Engineer: The target is a putative host cell surface-exposed lipoprotein with an Ltp-like HTH region, from Microlunatus sp. Gsoil 973, possibly just one domain of it. The binder is a nanobody, and each chain is numbered sequentially.

Target: MGGMSKKGLIDQLSSPYGEGFDRADAKFAVNHITVNWNHQAALSAESYLEMGGMSESALIDQLHSPYGEQFTLKQARYGAHYAYTHH

Starting binder: EVQLVESGGGLVQPGGSLRLSCAASDYLSSFRMIGWYRQAPGKGREFVAAIFSNGELTYADSVKGRFTISRDNSKNTVYLQMNSLRAEDTAVYYCAALVMSIIRRRYWGQGTQVTVSS

Folding the sequences together gives this model.
């Protein structure tokens, strides 16, 4: 498990195809838990590296993209770099 | 639960072509990545090609220029067009996907055999 961005977790919790929580409640809950979002980005990056086929720059783009994992750019850069250097 | 079913494998001569299909049980837009991997006898699984949800396509160097990945969203199907096939392309080809999920992110198909032989 693991490797979800803050926005991704809120989206998953509030999706009718996920947990179905009210979005305001999901956002409140996620904003009030203690999470190392850089570490989540590293876990997400590792999931992609286990599949293979991505350069570090492509991985940063996928981790940051609103159509991808939705990490902040700083988190995406941290996660991708960490995964490549500790893979 | 996601299911991926490959088809289109077979026996082909060197220089020939095949098109593989991967039918998904869910909308392709729900995947963060979907692509093709292969495993030759006695070897590890290696990356072939993938489509990422940000729109990027990627290829292994060994297949670049010969293989093309594509998709048809209306059929929830991803394709691998394989041209100029060589003996070293002989492998079981697997479709694989990453999804956004708290529980299980990775799914693999059953594989389809591609054999390139004279």
């Amino acid at each position: 498990m693991g490797g979800m961005s803050k926005k991704g977790l809120i989206d998953q919790l509030s999706s009718p195809y996920g947990e179905g929580f009210d979005r305001a409640d999901a956002k409140f809950a996620v904003n009030h838990i203690t999470v190392n979002w850089n570490h989540q980005a590293a876990l997400s990056a590792e999931s992609y590296l286990e599949m293979g086929g991505m350069s570090e720059s492509a991985l940063i783009d996928q981790l940051h993209s609103p159509y991808g994992e939705q990490f902040t750019l700083k988190q995406a850069r941290y996660g991708a770099h960490y995964a490549y250097t500790h893979h | 639960e996601v299911q991926l079913v490959e088809s289109g494998g077979g026996l082909v001569q060197p220089g020939g072509s095949l098109r593989l299909s991967c039918a998904a049980s869910d909308y392709l837009s729900s995947f963060r990545m979907i692509g093709w991997y292969r495993q030759a006898p006695g070897k590890g699984r290696e990356f072939v090609a993938a489509i990422f949800s940000n729109g990027e396509l990627t290829y292994a160097d060994s297949v670049k220029g010969r293989f093309t990945i594509s998709r048809d969203n209306s059929k929830n199907t991803v394709y691998l067009q394989m041209n100029s096939l060589r003996a070293e392309d002989t492998a079981v080809y697997y479709c694989a996907a990453l999804v956004m999920s708290i529980i299980r992110r990775r799914y693999w198909g059953q594989g389809t055999q591609v054999t390139v032989s004279s």

Where is the site?

Analyst: It spans the target's helical Y48, M51 and Q62, its loops G52 to M54 and Y67 to E69, and a patch around M4 and Q12. All structures and binding outcomes here are computed, not measured. Each round mutates the best design so far, the template.

Engineer: The first round changes S to Y at position 53, N to V at 54 and R to L at 105. What happens?

Analyst: It ranks far lower. In CDR2, S53 originally hydrogen bonds to the target's Q62 and Y67 backbone, and N54 also engages Q62, while R105 in CDR3 has no steady partner. The variant has no reliable placement, and no single mutation can be blamed.

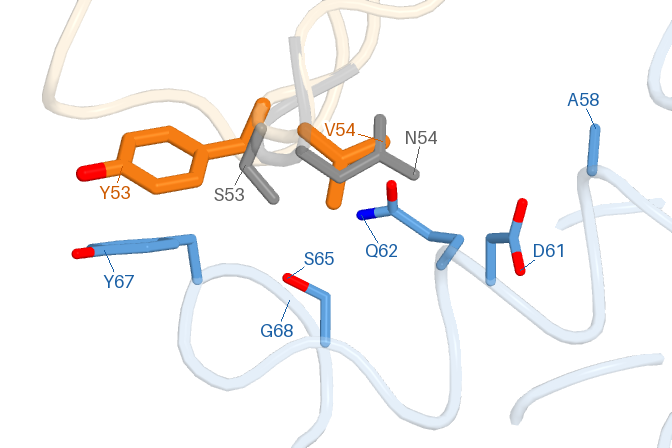
S to Y at 53 and N to V at 54 near target Q62 and Y67, with old side chains gray, new ones orange and target residues blue. These views use one predicted model apiece and draw its polar contacts as dashes; the discussion ignores those that don't recur across predictions.

Engineer: What about R to Y at position 106, in CDR3?

Analyst: Predicted affinity is about the same. Arginine's salt bridge to target E50 gives way to hydrogen bonds and packing with E50 and S47, while M51 contact persists. The exchange seems even, and the template keeps arginine.

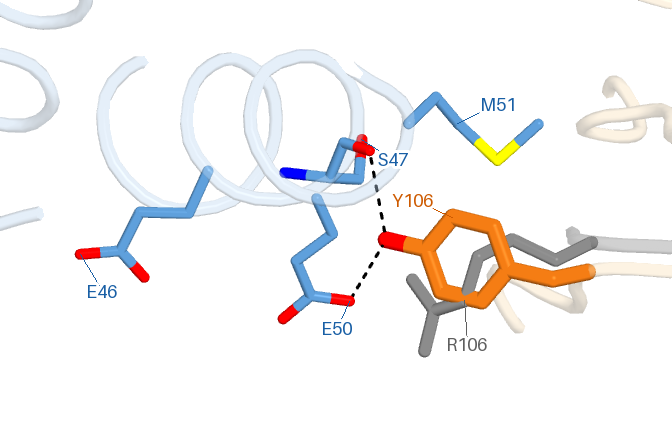
R to Y at 106, with target S47, E50 and M51.

Engineer: And N to I at position 54?

Analyst: The calculation disfavors it. Asparagine rests against target Q62 and bonds to it through its own backbone, whereas the isoleucine variant cannot be placed confidently. A branched, nonpolar side chain may suit this polar spot poorly.

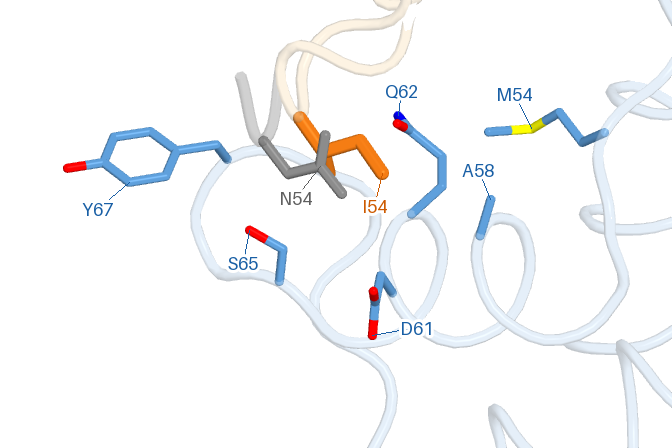
N to I at 54, near target D61 and Q62.

Engineer: S to R at position 53?

Analyst: The modelled interaction gets much weaker, with no dependable pose. Arginine is probably too long to reproduce serine's close hydrogen bonds with target Q62 and Y67.

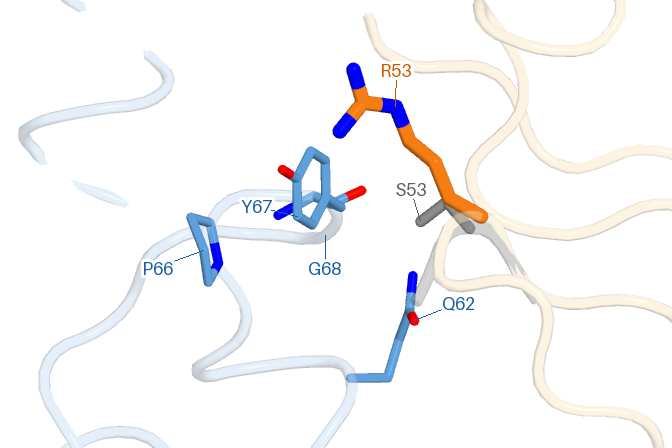
S to R at 53, laid onto the earlier pose beside target Q62 and Y67.

Engineer: R to S at position 105?

Analyst: The rank is essentially unchanged, so the template stays. Neither residue touches the target consistently, which may explain the indifference.

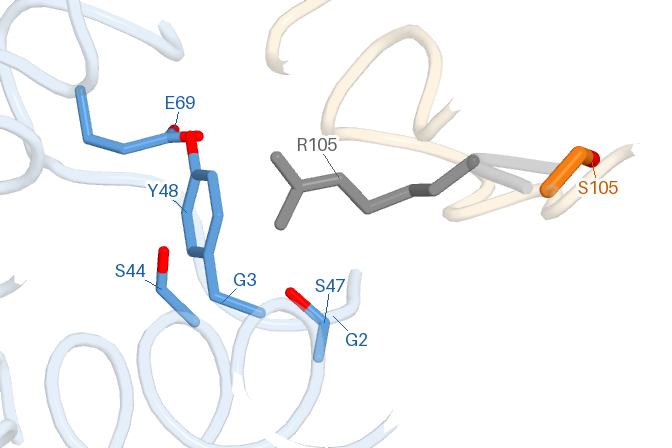
R to S at 105, with target S44, S47 and Y48.

Engineer: Next door, R to L at position 104?

Analyst: Predicted affinity is higher, and leucine enters the template. Arginine has no stable contact, but leucine nestles against target G2, S44, S47, Y48 and E69, and the binder's I103 reaches target M1. A compact hydrophobic side chain appears to settle here more readily.

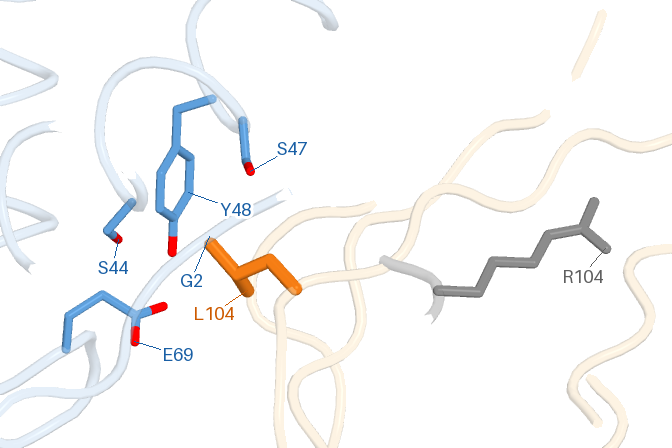
R to L at 104 near target S44, S47 and Y48, with the old binder laid onto the new pose.

Engineer: A to G at position 96, at the base of CDR3?

Analyst: It ranks higher and is carried forward. Both residues only graze target M51, but the binder's framework W108 now packs against M51, while I103 loses M1. Removing the methyl may let neighbors rearrange, though position 96's own contacts don't explain the gain.

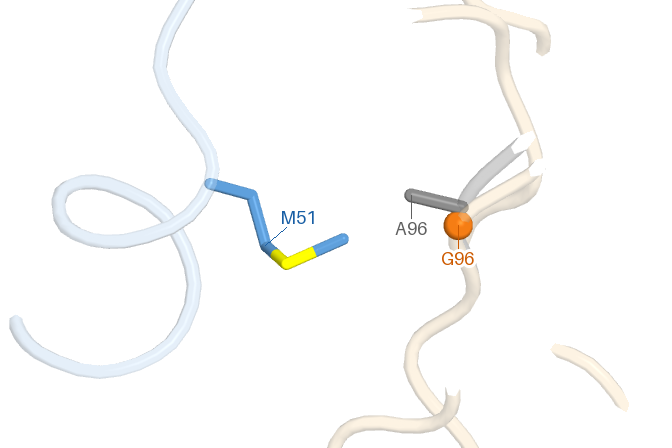
A to G at 96, beside target M51.

Engineer: T to L at position 58, in CDR2?

Analyst: That is far inferior by the score. Threonine hydrogen bonds to the backbone of target G53, whereas leucine only lies against G53 and M54. Packing apparently cannot replace a polar partner for that backbone.

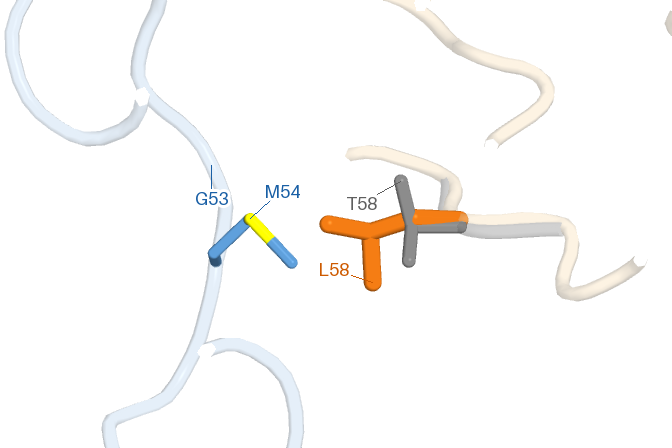
T to L at 58, with target G53 and M54.

Engineer: How about S to W at position 53, N to L at 54 and L to T at 104 together?

Analyst: The calculation strongly disfavors them. The template uses these positions to bond with target Q62 and Y67 and to cover S44, S47 and Y48. The variant's placement is uncertain, and the mutations' effects cannot be separated.

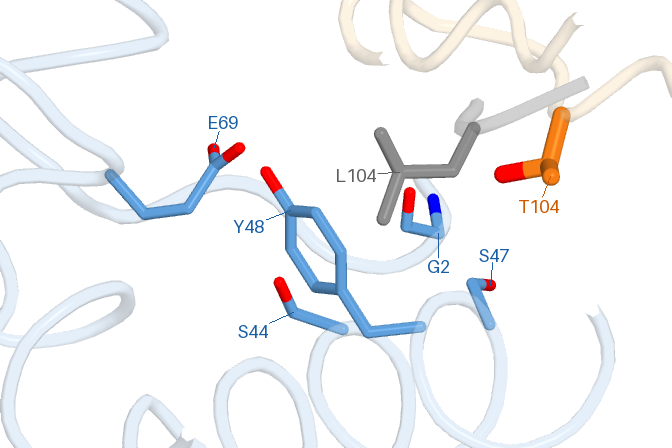
L to T at 104, near target S44, S47 and Y48.

Engineer: M to R at position 100, in CDR3?

Analyst: The modelled interaction gets stronger, making this the template. Arginine keeps methionine's packing against target M4, and adds hydrogen bonds to the G2 and G3 backbone and a salt bridge to E69. Its long stem and charged tip seem to suit this mixed surface, although the binder's L104 loses target S44.

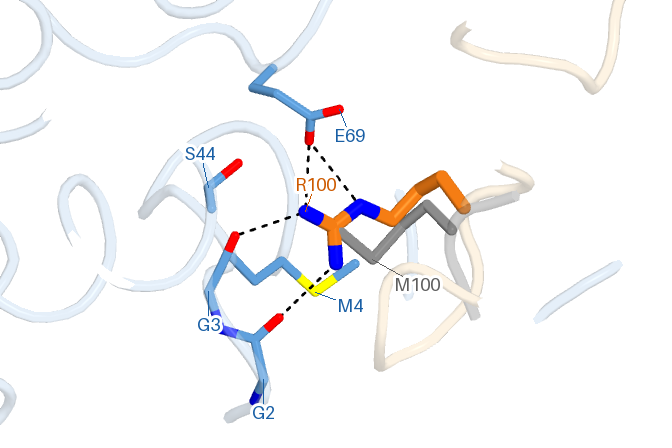
M to R at 100, with target G2, G3, M4 and E69.

Engineer: S to F at position 53?

Analyst: It ranks much lower. The ring leans on target Y67, but serine's hydrogen bonds vanish. The binder's R32 also loses target G68, and N54 loses its backbone bond to Q62, suggesting that bulk displaces the neighbors.

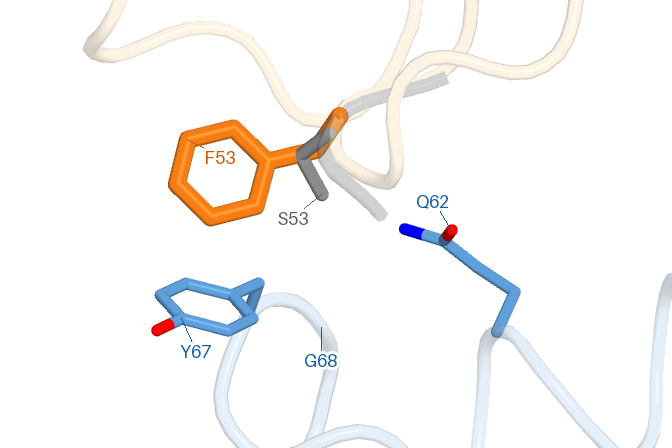
S to F at 53, beside target Q62, Y67 and G68.

Engineer: R to N at position 100?

Analyst: Predicted affinity is far lower. Asparagine only brushes target M4 and Q12, giving up the backbone bonds and the E69 salt bridge. Polarity without reach or charge appears insufficient.

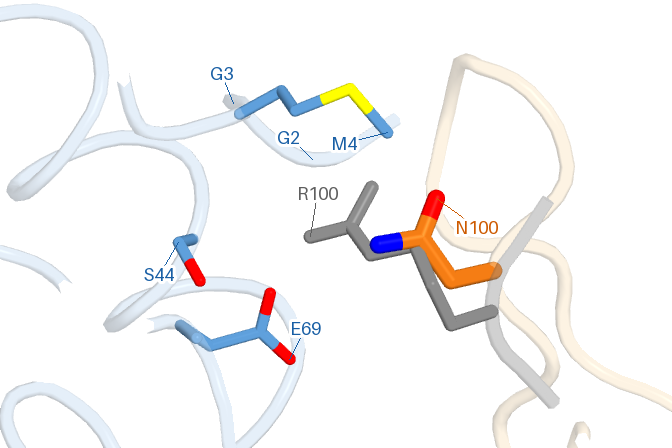
R to N at 100, with target G2, G3, M4 and E69.

Engineer: What of N to D at position 54, E to D at 56 and R to T at 100?

Analyst: This round is far inferior by the score. D54 keeps its backbone bond to target Q62 but loses the side-chain bond that N54 makes in this template. D56 no longer sits close to the like-charged target D61, T100 has no lasting contact, and the binder's T58 loses its bond to G53. Losing arginine plausibly matters, but it isn't isolated here.

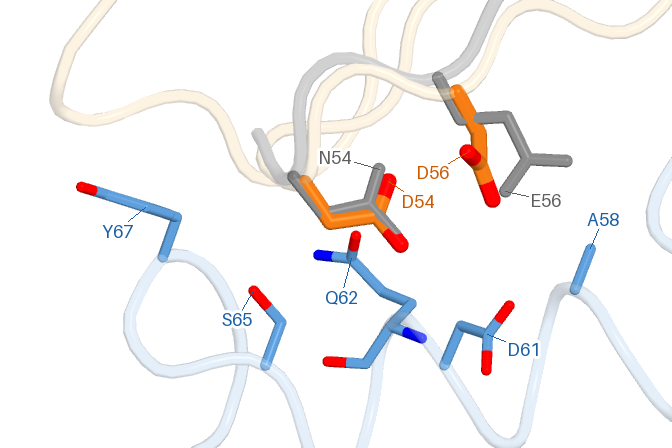
N to D at 54 and E to D at 56, near target A58, D61 and Q62.

Engineer: R to S at position 106?

Analyst: It ranks about level, and arginine stays. Serine gives up the salt bridge to target E50 and scarcely reaches M51, so that bridge seems to contribute little.

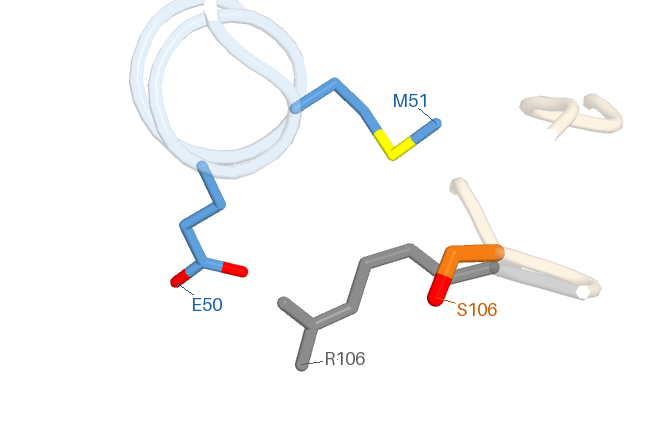
R to S at 106, beside target E50 and M51.

Engineer: R to F at position 32, in CDR1?

Analyst: The modelled interaction becomes far weaker. Arginine lies against target Y48, bonds to the G68 backbone and pairs with E69, while phenylalanine yields no trustworthy pose. A ring offers neither charge nor hydrogen bond donors, which is the likely problem.

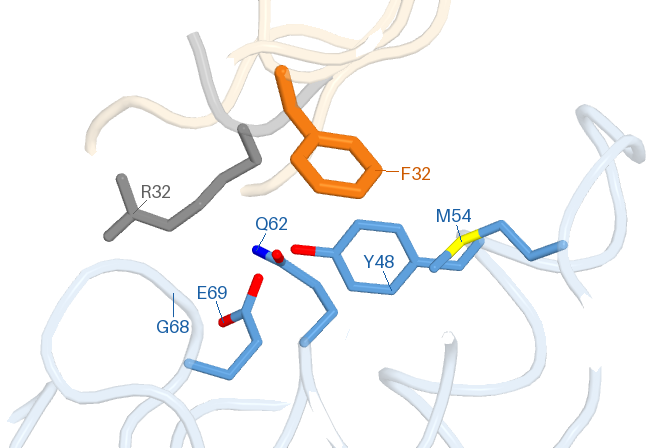
R to F at 32, with target Y48, G68 and E69.

Engineer: F to L at position 52, S to G at 101 and I to F at 102?

Analyst: The calculation favors the set, and all join the template. In CDR3, I102 only skims the target, whereas F102 packs against M4, L9, Q12, L13 and E19 and bonds backbone to backbone with G2. Position 101 stays marginal. In CDR2, L52 keeps target M54 and Q62 but loses Y48, while the binder's M33 gains Y48 and M54. The new ring's coverage is a plausible cause, though the credit belongs to the set.

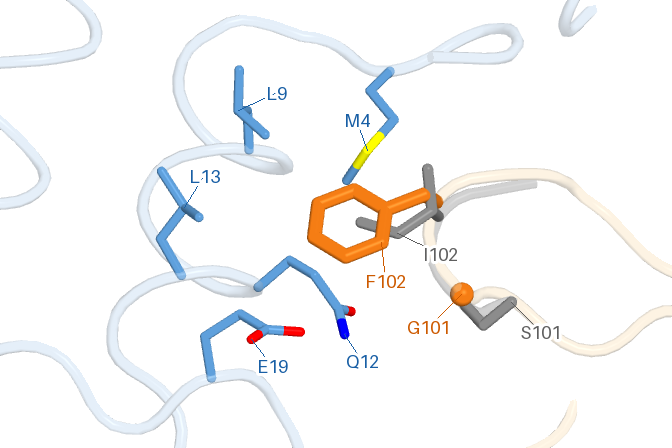
I to F at 102 and S to G at 101, near target M4, L9, Q12 and L13.

Engineer: L to N at position 98, in CDR3?

Analyst: Predicted affinity drops sharply. Leucine sits against target Y48 and M51, and with asparagine no convincing pose emerges. A polar amide is probably a poor match for those hydrophobic surfaces.

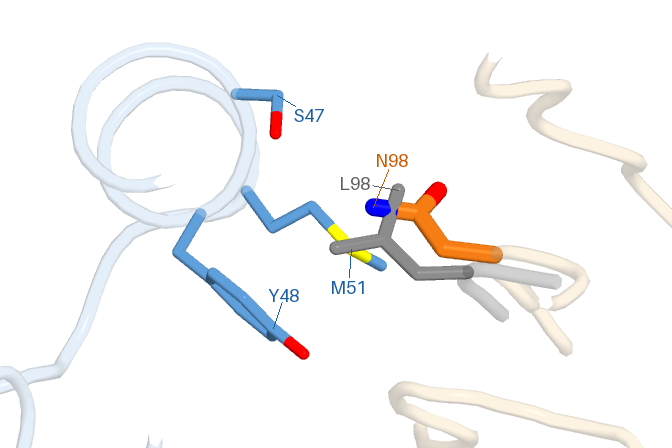
L to N at 98, beside target Y48 and M51.

Engineer: And S to R at position 53, on the current template?

Analyst: Again it ranks far lower. Arginine bonds to the target's Y67 backbone but loses serine's bond to Q62. The binder's N54 also loses its backbone bond to Q62, and M33 loses Y48 and M54, consistent with crowding.

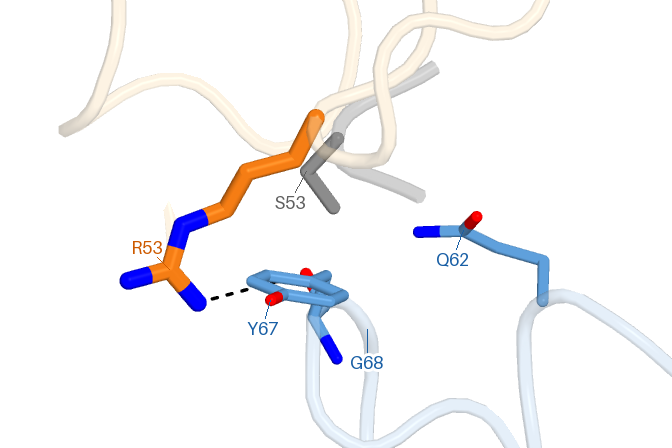
S to R at 53, with target Q62, Y67 and G68.

Engineer: Which design is best overall?

Analyst: The one carrying L52, G96, R100, G101, F102 and L104. It ranks far above the start, with a confidently predicted interface.

Final binder: EVQLVESGGGLVQPGGSLRLSCAASDYLSSFRMIGWYRQAPGKGREFVAAILSNGELTYADSVKGRFTISRDNSKNTVYLQMNSLRAEDTAVYYCGALVRGFILRRYWGQGTQVTVSS

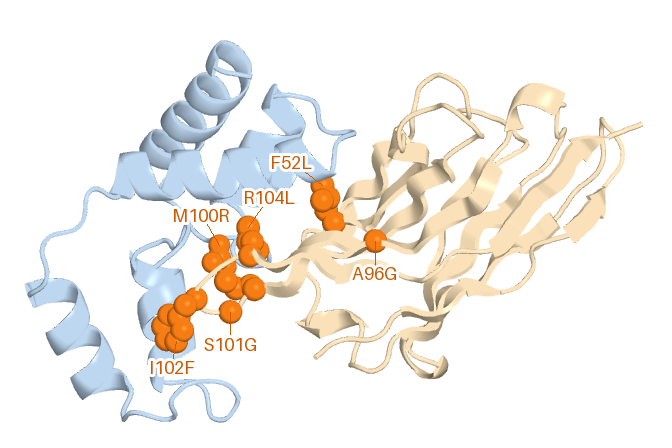
The final complex, with the target pale blue, the binder pale orange and side chains that differ from the start as orange spheres.

Engineer: So what does this target want from a binder?

Analyst: The predictions favor arginines at binder positions 32 and 100, reaching target E69 and nearby glycine backbones. They favor compact polar residues in CDR2: S53 and N54 for target Q62, and T58 for the G53 backbone. Around target Y48 and M51 they favor hydrophobic cover from M33, L98, L104 and W108, with glycine at 96. F102 against the target's M4 to L13 patch is favored in combination with L52 and G101.

Positions 105 and 106 tolerate the single mutations tried. The calculation argues against bulk at 53, nonpolar replacements at 54 or 58, a polar amide at 98, and giving up the arginine at 32 or 100.